# Substitutions in a minibinder against a TetR family regulator

The target is a TetR family transcriptional regulator from Oceanobacillus limi.

Target sequence: MLFYYFKNKKELCLYLVSYSLDIIVNEFLGQIDTKETDFIERLKQIAEVKMEYSQKHPNVLNFLGSIFIQEDIEVPDSLKHRYEGIMQMREKIMYENIDTTLFRKDVDTEKAYKLIQWSLEGYQNDLIRQLKHQNLVNTNMDPYWDEFYEYLGTLKTLFYKGSK

Starting binder sequence: SKFFKFSPKEINFFLKNPGELLYFVYLALVFGNFDEFEEELDESLEDVDEDDEEGLKKVVSAALARLEKKYFGKN

A model of the two together, with the target as the first chain:
């Protein structure tokens, strides 16, 4: 059955693009608990869910990056639109149901969101650079998670009410 | 002609293990060597029984690791 639908390598790649997008929807977006109203806890959950699905489905993000960011193969507009819709949904889920009253009154909440996101993205990029030449299979990530959690605590101290 | 040079053994394996197929295609896209990667899998699986699911997974995983190491270098 499968090989009757794949006439060439491009058609196989397009099937795998659709499969990879299904993984993002079902294993990542569907796992985020939007009842959580604490923005920093939301980002913690997003990072934890992302790690879990990346361990289960290695290279999904790299494959999608090769297709949609590097444009290594041309895809139908329907898949481009689906990818873009998923990315927009990712962003909406990040902010859904967030209690802005947790933030200090003397900070602009929108700017606080961006600074928090950029700080955590910067950490992730530095971590990726440090680990670039390491075998990540069976690597104990606990020390990297511990440092990540320390950064989350610091961000709460900087931006949230009642922090000491 | 044949649409990927996958043997029936390989097709059956990838139907049950789409993650390994994804990994194979990703490596082949990055390095532009679909034909070489297909040949590596064919050779690696030549003597593996198609009913030996653990053996197939072990051999396919090892072949993909060799291809990754060959093209990304030693880690």
């Amino acid at each position: 059955m499968l090989f009757y639908y794949f006439k060439n390598k491009k058609e196989l790649c397009l099937y795998l693009v659709s499969y990879s997008l299904d993984i993002i929807v079902n294993e990542f977006l569907g796992q985020i608990d939007t009842k959580e109203t604490d923005f920093i806890e939301r980002l913690k959950q997003i990072a934890e869910v992302k790690m879990e699905y990346s361990q289960k489905h290695p290279n999904v993000l790299n494959f999608l990056g090769s297709i949609f960011i590097q444009e290594d193969i041309e895809v139908p507009d329907s898949l481009k639109h689906r990818y873009e819709g998923i990315m927009q949904m990712r962003e909406k889920i990040m902010y859904e149901n967030i209690d802005t009253t947790l933030f200090r009154k003397d900070v602009d909440t929108e700017k606080a969101y961006k600074l928090i996101q950029w700080s955590l993205e910067g950490y992730q990029n530095d971590l990726i650079r440090q680990l670039k030449h390491q075998n990540l299979v069976n690597t104990n990530m606990d020390p990297y998670w511990d440092e990540f959690y320390e950064y989350l605590g610091t961000l709460k101290t900087l931006f949230y009410k009642g922090s000491k | 002609s044949k649409f990927f040079k996958f043997s029936p053994k390989e097709i059956n394996f990838f139907l049950k293990n789409p993650g390994e197929l994804l990994y194979f295609v990703y490596l082949a896209l990055v390095f532009g060597n679909f034909d070489e990667f297909e040949e590596e899998l064919d050779e690696s699986l030549e003597d593996v029984d198609e009913d030996d699911e653990e053996g197939l997974k072990k051999v396919v995983s090892a072949a993909l690791a060799r291809l990754e190491k060959k093209y990304f270098g030693k880690n």

All structures and binding effects here are computed, and only experiments could confirm them.

## 1. L29F

Binder L29, in helix 2, rests against target F63. With L29F, predicted binding is reduced, and the parent sequence is kept. The design has no reliably modelled pose, so contacts cannot explain the result.

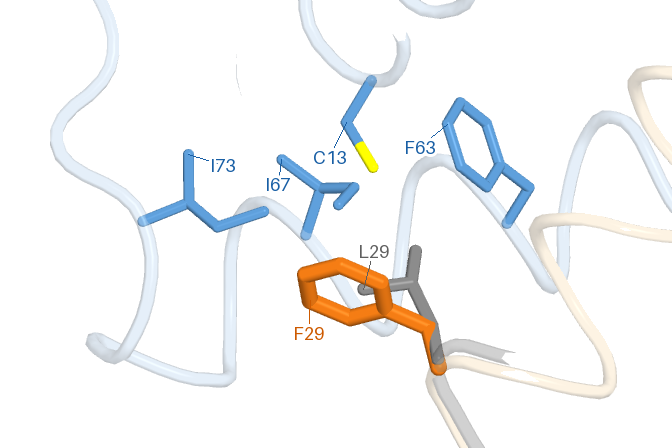
L29F with target C13, F63, I67 and I73, showing the old side chain in gray, the new one in orange and target residues in blue. Throughout, dashed lines are the polar contacts of just the one model drawn; only those that persist from model to model count as bonds in the text.

## 2. F3L/F6L

This design changes two loop residues: binder F3 lies against target F3, F6, K7 and N8, while binder F6 grazes target L12. Predicted binding is essentially unchanged, and neither substitution is kept. Binder L3 meets target K7, N8 and K9, while L6 has no lasting partner, suggesting that these two rings are dispensable.

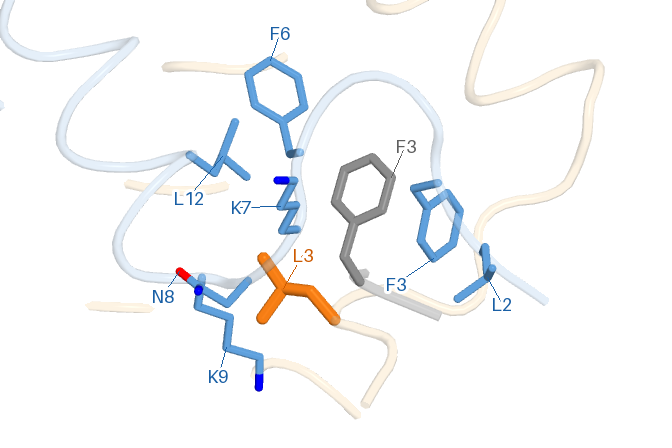
F3L with target F3, F6, K7, N8 and K9.

## 3. G19D

Binder G19, in helix 2, only brushes target Y19. Predicted affinity rises sharply with G19D, which enters the parent sequence. The aspartate packs against and hydrogen bonds to target Y19 and H57, while binder L15 and L21 gain contact with target F6. The likely benefit is a carboxylate that accepts hydrogen bonds where glycine offers no side chain.

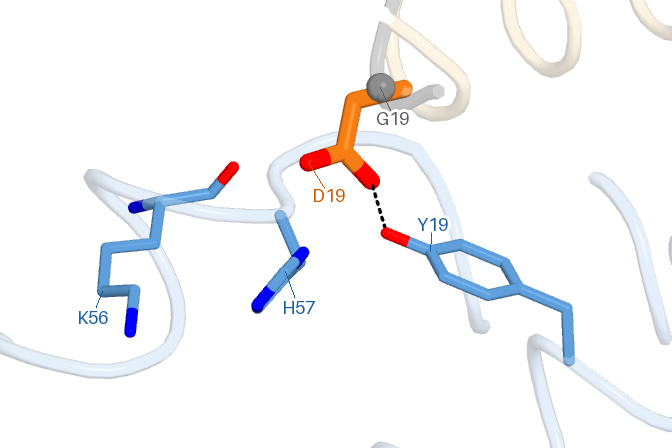
G19D with target Y19, K56 and H57.

## 4. L22V

In helix 2, binder L22 sits among target Y19, N59, V60 and F63. L22V is computed to be roughly neutral, so leucine stays. Valine trades target V60 for L16 as the pose shifts. Binder V25 gains target F63, perhaps offsetting contacts lost at target F3 and F6.

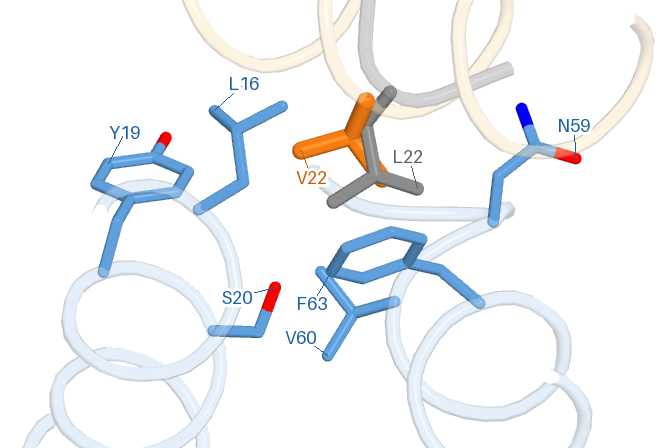
L22V with target L16, Y19, N59, V60 and F63.

## 5. D19F

Binder D19 hydrogen bonds to target Y19 and H57. D19F is computed to be strongly unfavorable and is discarded. No dependable pose emerges, but a plausible cause is that the bulky, nonpolar ring cannot replace the aspartate's hydrogen bonds.

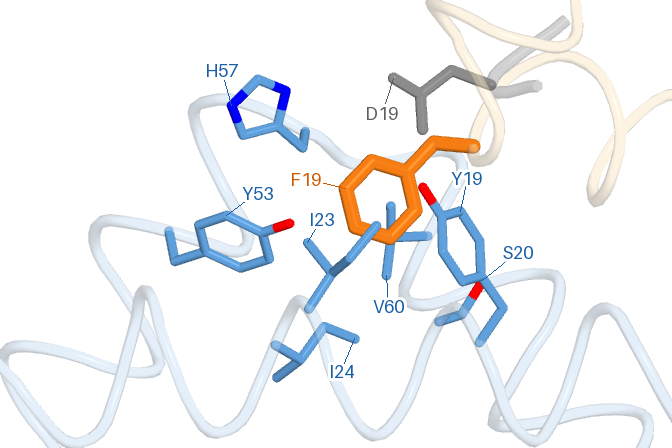
D19F with target Y19, S20, Y53, H57 and V60.

## 6. F14M/L15E

In helix 1, binder F14 touches target F6, and binder L15 touches target L2 and F6. F14M/L15E greatly underperforms the parent sequence in silico and is dropped. Methionine finds no stable contact, glutamate hydrogen bonds to the backbone of target L2, and binder L21 loses target F6. Weaker hydrophobic packing around that ring probably matters, though neither substitution is tested alone.

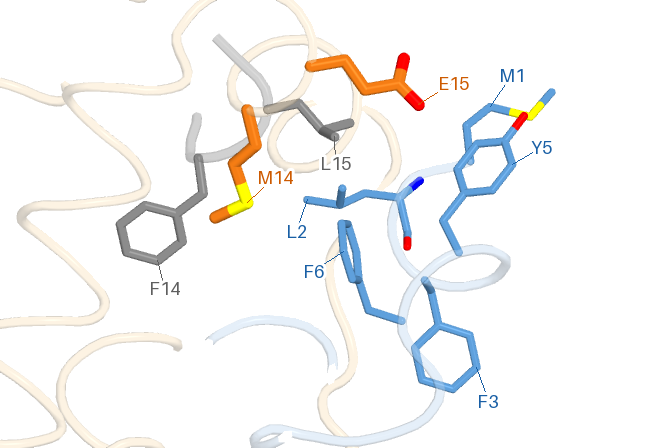
F14M/L15E with target L2, F3, Y5 and F6.

## 7. Y26F

Binder Y26, in helix 2, lies against target N62, F63 and S66. Removing its hydroxyl with Y26F is expected to hurt, so tyrosine remains. Phenylalanine keeps the same neighbors, but binder I11 and L15 lose target F3 and F6, respectively. The hydroxyl may suit this partly polar patch, although no hydrogen bond is seen.

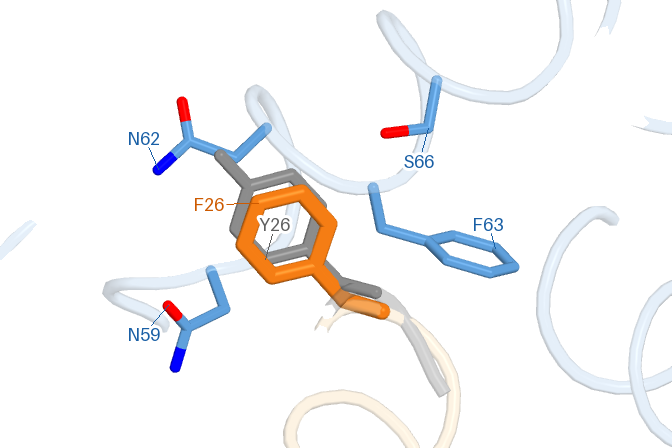
Y26F with target N59, N62, F63 and S66.

## 8. K2D/V25W

Binder loop residue K2 grazes target K9, and V25 in binder helix 2 contacts target L12 and L16. Predicted affinity falls with K2D/V25W, and the parent sequence stands. Binder D2 forms a backbone-to-backbone hydrogen bond with target K9, and tryptophan spreads over target K9, L12, C13, L16 and F63. However, binder L22 loses target N59, and binder Y26 loses target F63. The large ring may displace its neighbors, but its effect cannot be separated from that of K2D.

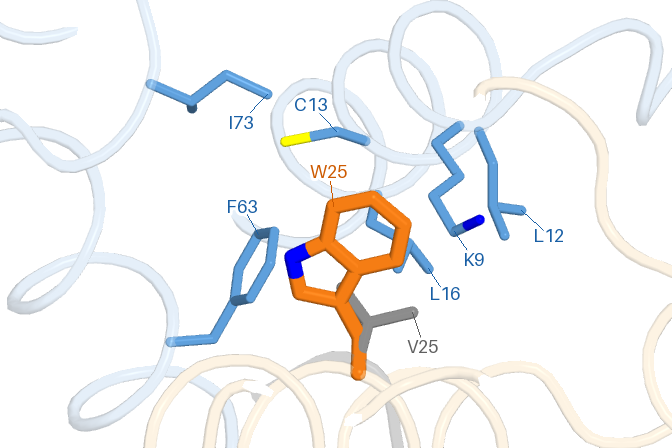
V25W with target K9, L12, C13, L16 and F63.

## 9. L15A/Y23R

Binder L15 covers target L2 and F6, while Y23 in binder helix 2 meets target N59. L15A/Y23R is computed to be unfavorable and is not retained. Arginine still reaches N59, but alanine only skims target M1, and binder L21 loses target F6. Lost hydrophobic contact may contribute, though either substitution could be responsible.

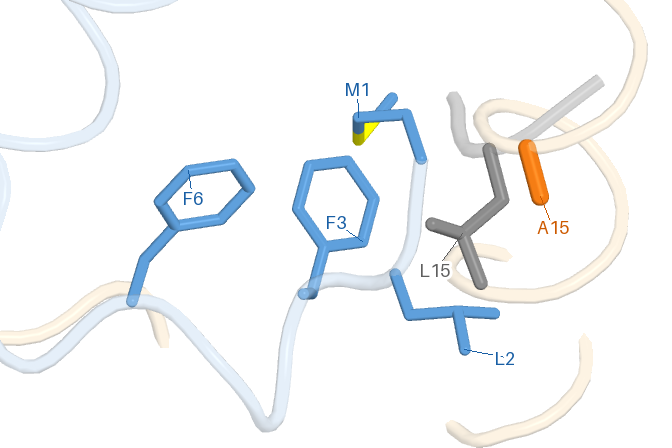
L15A with target M1, L2, F3 and F6.

## 10. F3Q/L67F

Binder F3 now touches target K7 and N8, whereas L67 in binder helix 4 has no consistent target contact. Predicted binding is improved by F3Q/L67F, and both substitutions join the parent sequence. Glutamine retains target K7, and binder F67 also lacks a steady partner. A polar side chain may suit the loop, but the contacts neither explain the gain nor assign it to one substitution.

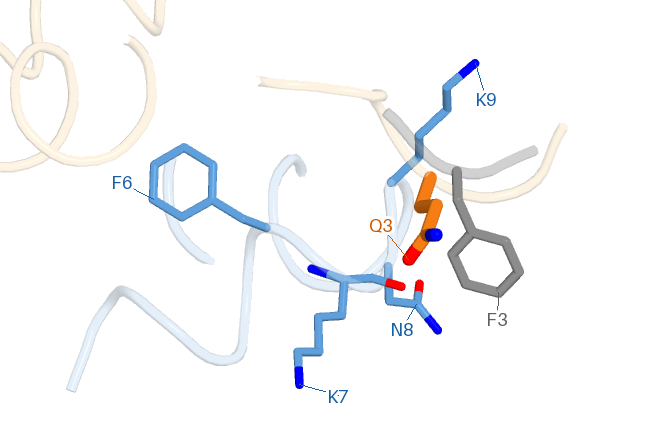
F3Q with target F6, K7, N8 and K9.

## 11. V25F

In the new parent sequence, binder V25 contacts target L16. The V25F design underperforms in silico, so valine stays. Phenylalanine reaches target L12, C13, L16, F63 and I73. As with tryptophan, touching more residues need not mean fitting better, and an aromatic ring may be too bulky here.

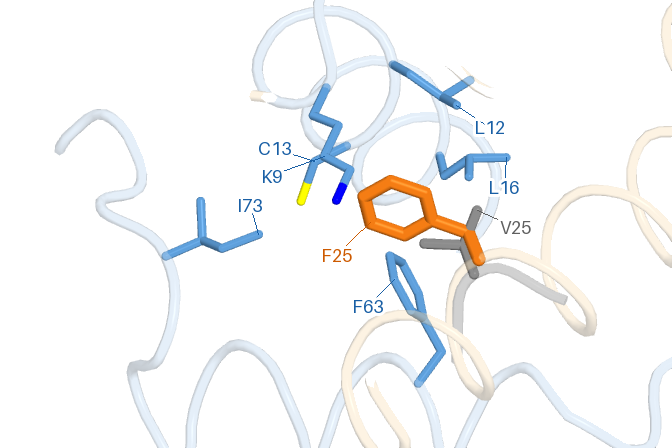
V25F with target L12, C13, L16, F63 and I73.

## 12. V25I/L29Y

Binder V25 and L29 rest on target L16 and F63, respectively. With V25I/L29Y, predicted affinity falls steeply, and the pair is rejected. Isoleucine touches target L12 and L16, while tyrosine leaves F63 for target K9, C13, I67 and I73. Binder Y26 also loses target S66. Together with L29F, this suggests that position 29 accommodates rings poorly, although V25I may share the cost.

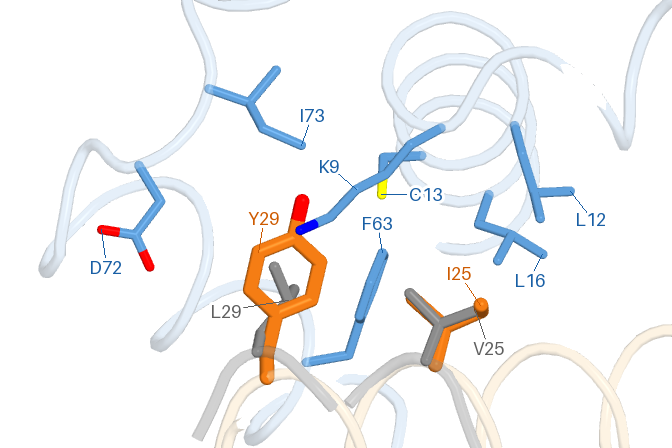
V25I/L29Y with target K9, L12, C13, L16, F63 and I73.

## 13. Y23R

Binder Y23 leans on target N59. On its own, Y23R is expected to hurt binding and is left out. Arginine preserves that contact, but binder Q3, F6 and I11 lose target K7, F6 and F3, respectively. The more rigid tyrosine may help seat the binder as a whole.

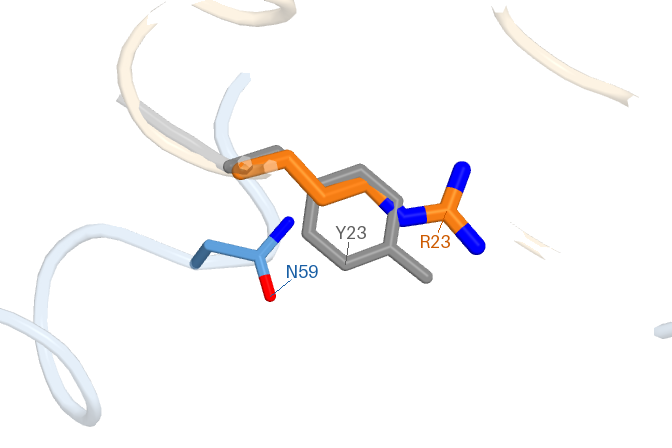
Y23R with target N59.

## 14. Y26T

The ring of binder Y26 spans target N62, F63 and S66. Predicted binding is greatly reduced by Y26T, and the parent sequence is kept. Threonine makes only glancing contact with these residues. Binder D19 also loses its hydrogen bond to target Y19 and bonds to target N59 instead. Threonine is probably too short to fill the site, letting the interface rearrange.

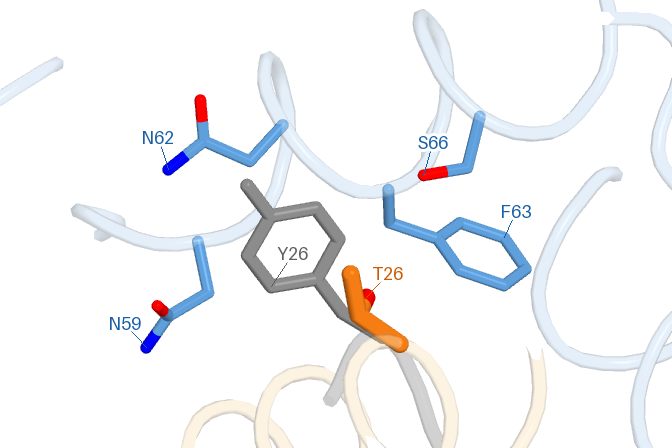
Y26T with target N59, N62, F63 and S66.

## 15. F34E

Binder F34, in helix 3, touches target K9 in the starting design but has no stable partner in the parent sequence. F34E outperforms that sequence in silico and is carried forward. Glutamate forms a salt bridge with target K9, so the gain likely comes from placing a negative charge beside the positive lysine.

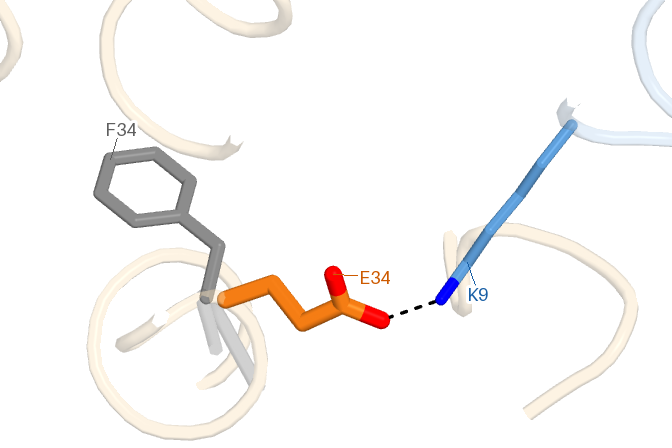
F34E with target K9.

## 16. F72Y

In helix 4, binder F72 makes no persistent contact with the target. F72Y leaves predicted binding about the same and is not adopted. Tyrosine finds no partner either, which probably explains why the added hydroxyl matters little.

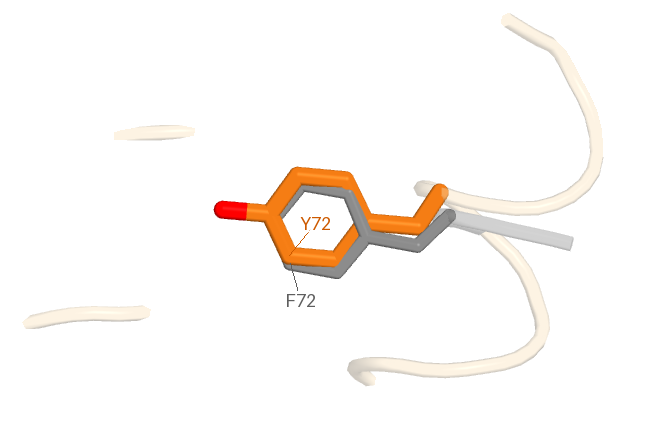
F72Y, with no target residue near enough to draw.

## 17. I11L

Binder I11, in helix 1, nestles against target F3 and F6. Predicted affinity holds roughly level with I11L, and isoleucine is retained. Leucine meets the same rings, suggesting that either branched hydrophobic side chain serves.

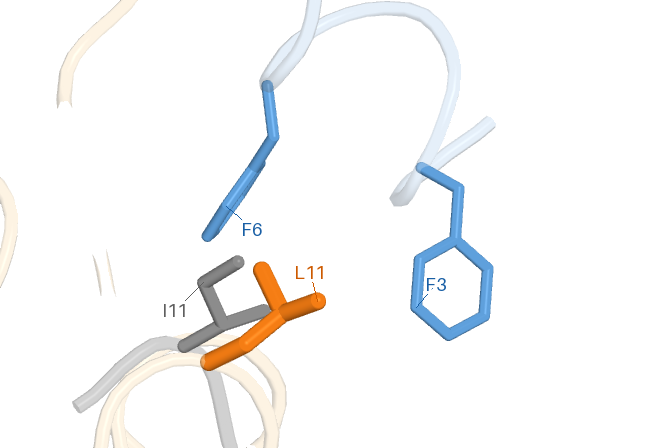
I11L with target F3 and F6.

## What the predictions favor

The best design overall carries F3Q/G19D/F34E/L67F and far outperforms the starting binder in silico, with a confidently modelled interface.

Final binder sequence: SKQFKFSPKEINFFLKNPDELLYFVYLALVFGNEDEFEEELDESLEDVDEDDEEGLKKVVSAALARFEKKYFGKN

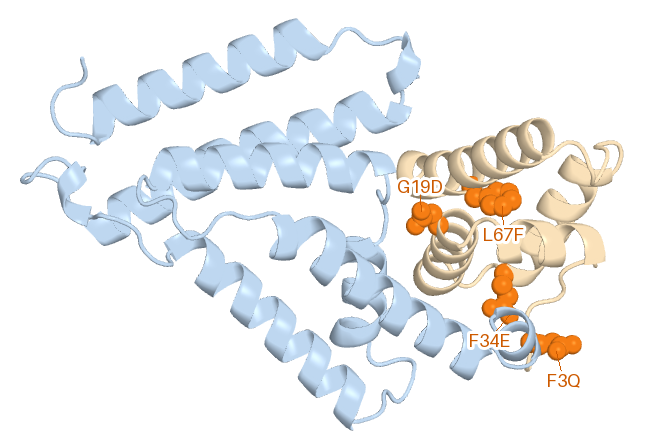
The final complex, with the target in pale blue, the binder in pale orange and the side chains that differ from the start as orange spheres.

Binder helix 2 carries the center of the modelled interface. The predictions most clearly favor aspartate at position 19, hydrogen bonding to target Y19 and H57, and tyrosine at 26, against target N62, F63 and S66. They also prefer tyrosine to arginine at 23, beside target N59. Aliphatic side chains at binder positions 21, 22, 25 and 29 cover the hydrophobic surface around target L12, L16 and F63, with leucine or valine acceptable at 22.

In helix 1, the predictions favor hydrophobic residues at 11, 14 and 15 against target L2, F3 and F6. Acidic residues complement the target's lysines: binder E34 pairs with target K9, and binder E68, untested by substitution, pairs with target K132. Binder position 3 does not appear to need a ring.

The changes to avoid, by these predictions, are aromatic rings at binder positions 25 and 29, phenylalanine at 19, and loss of the hydroxyl or ring at 26. Shrinking or charging position 15 also looks unfavorable, although that evidence comes only from paired substitutions.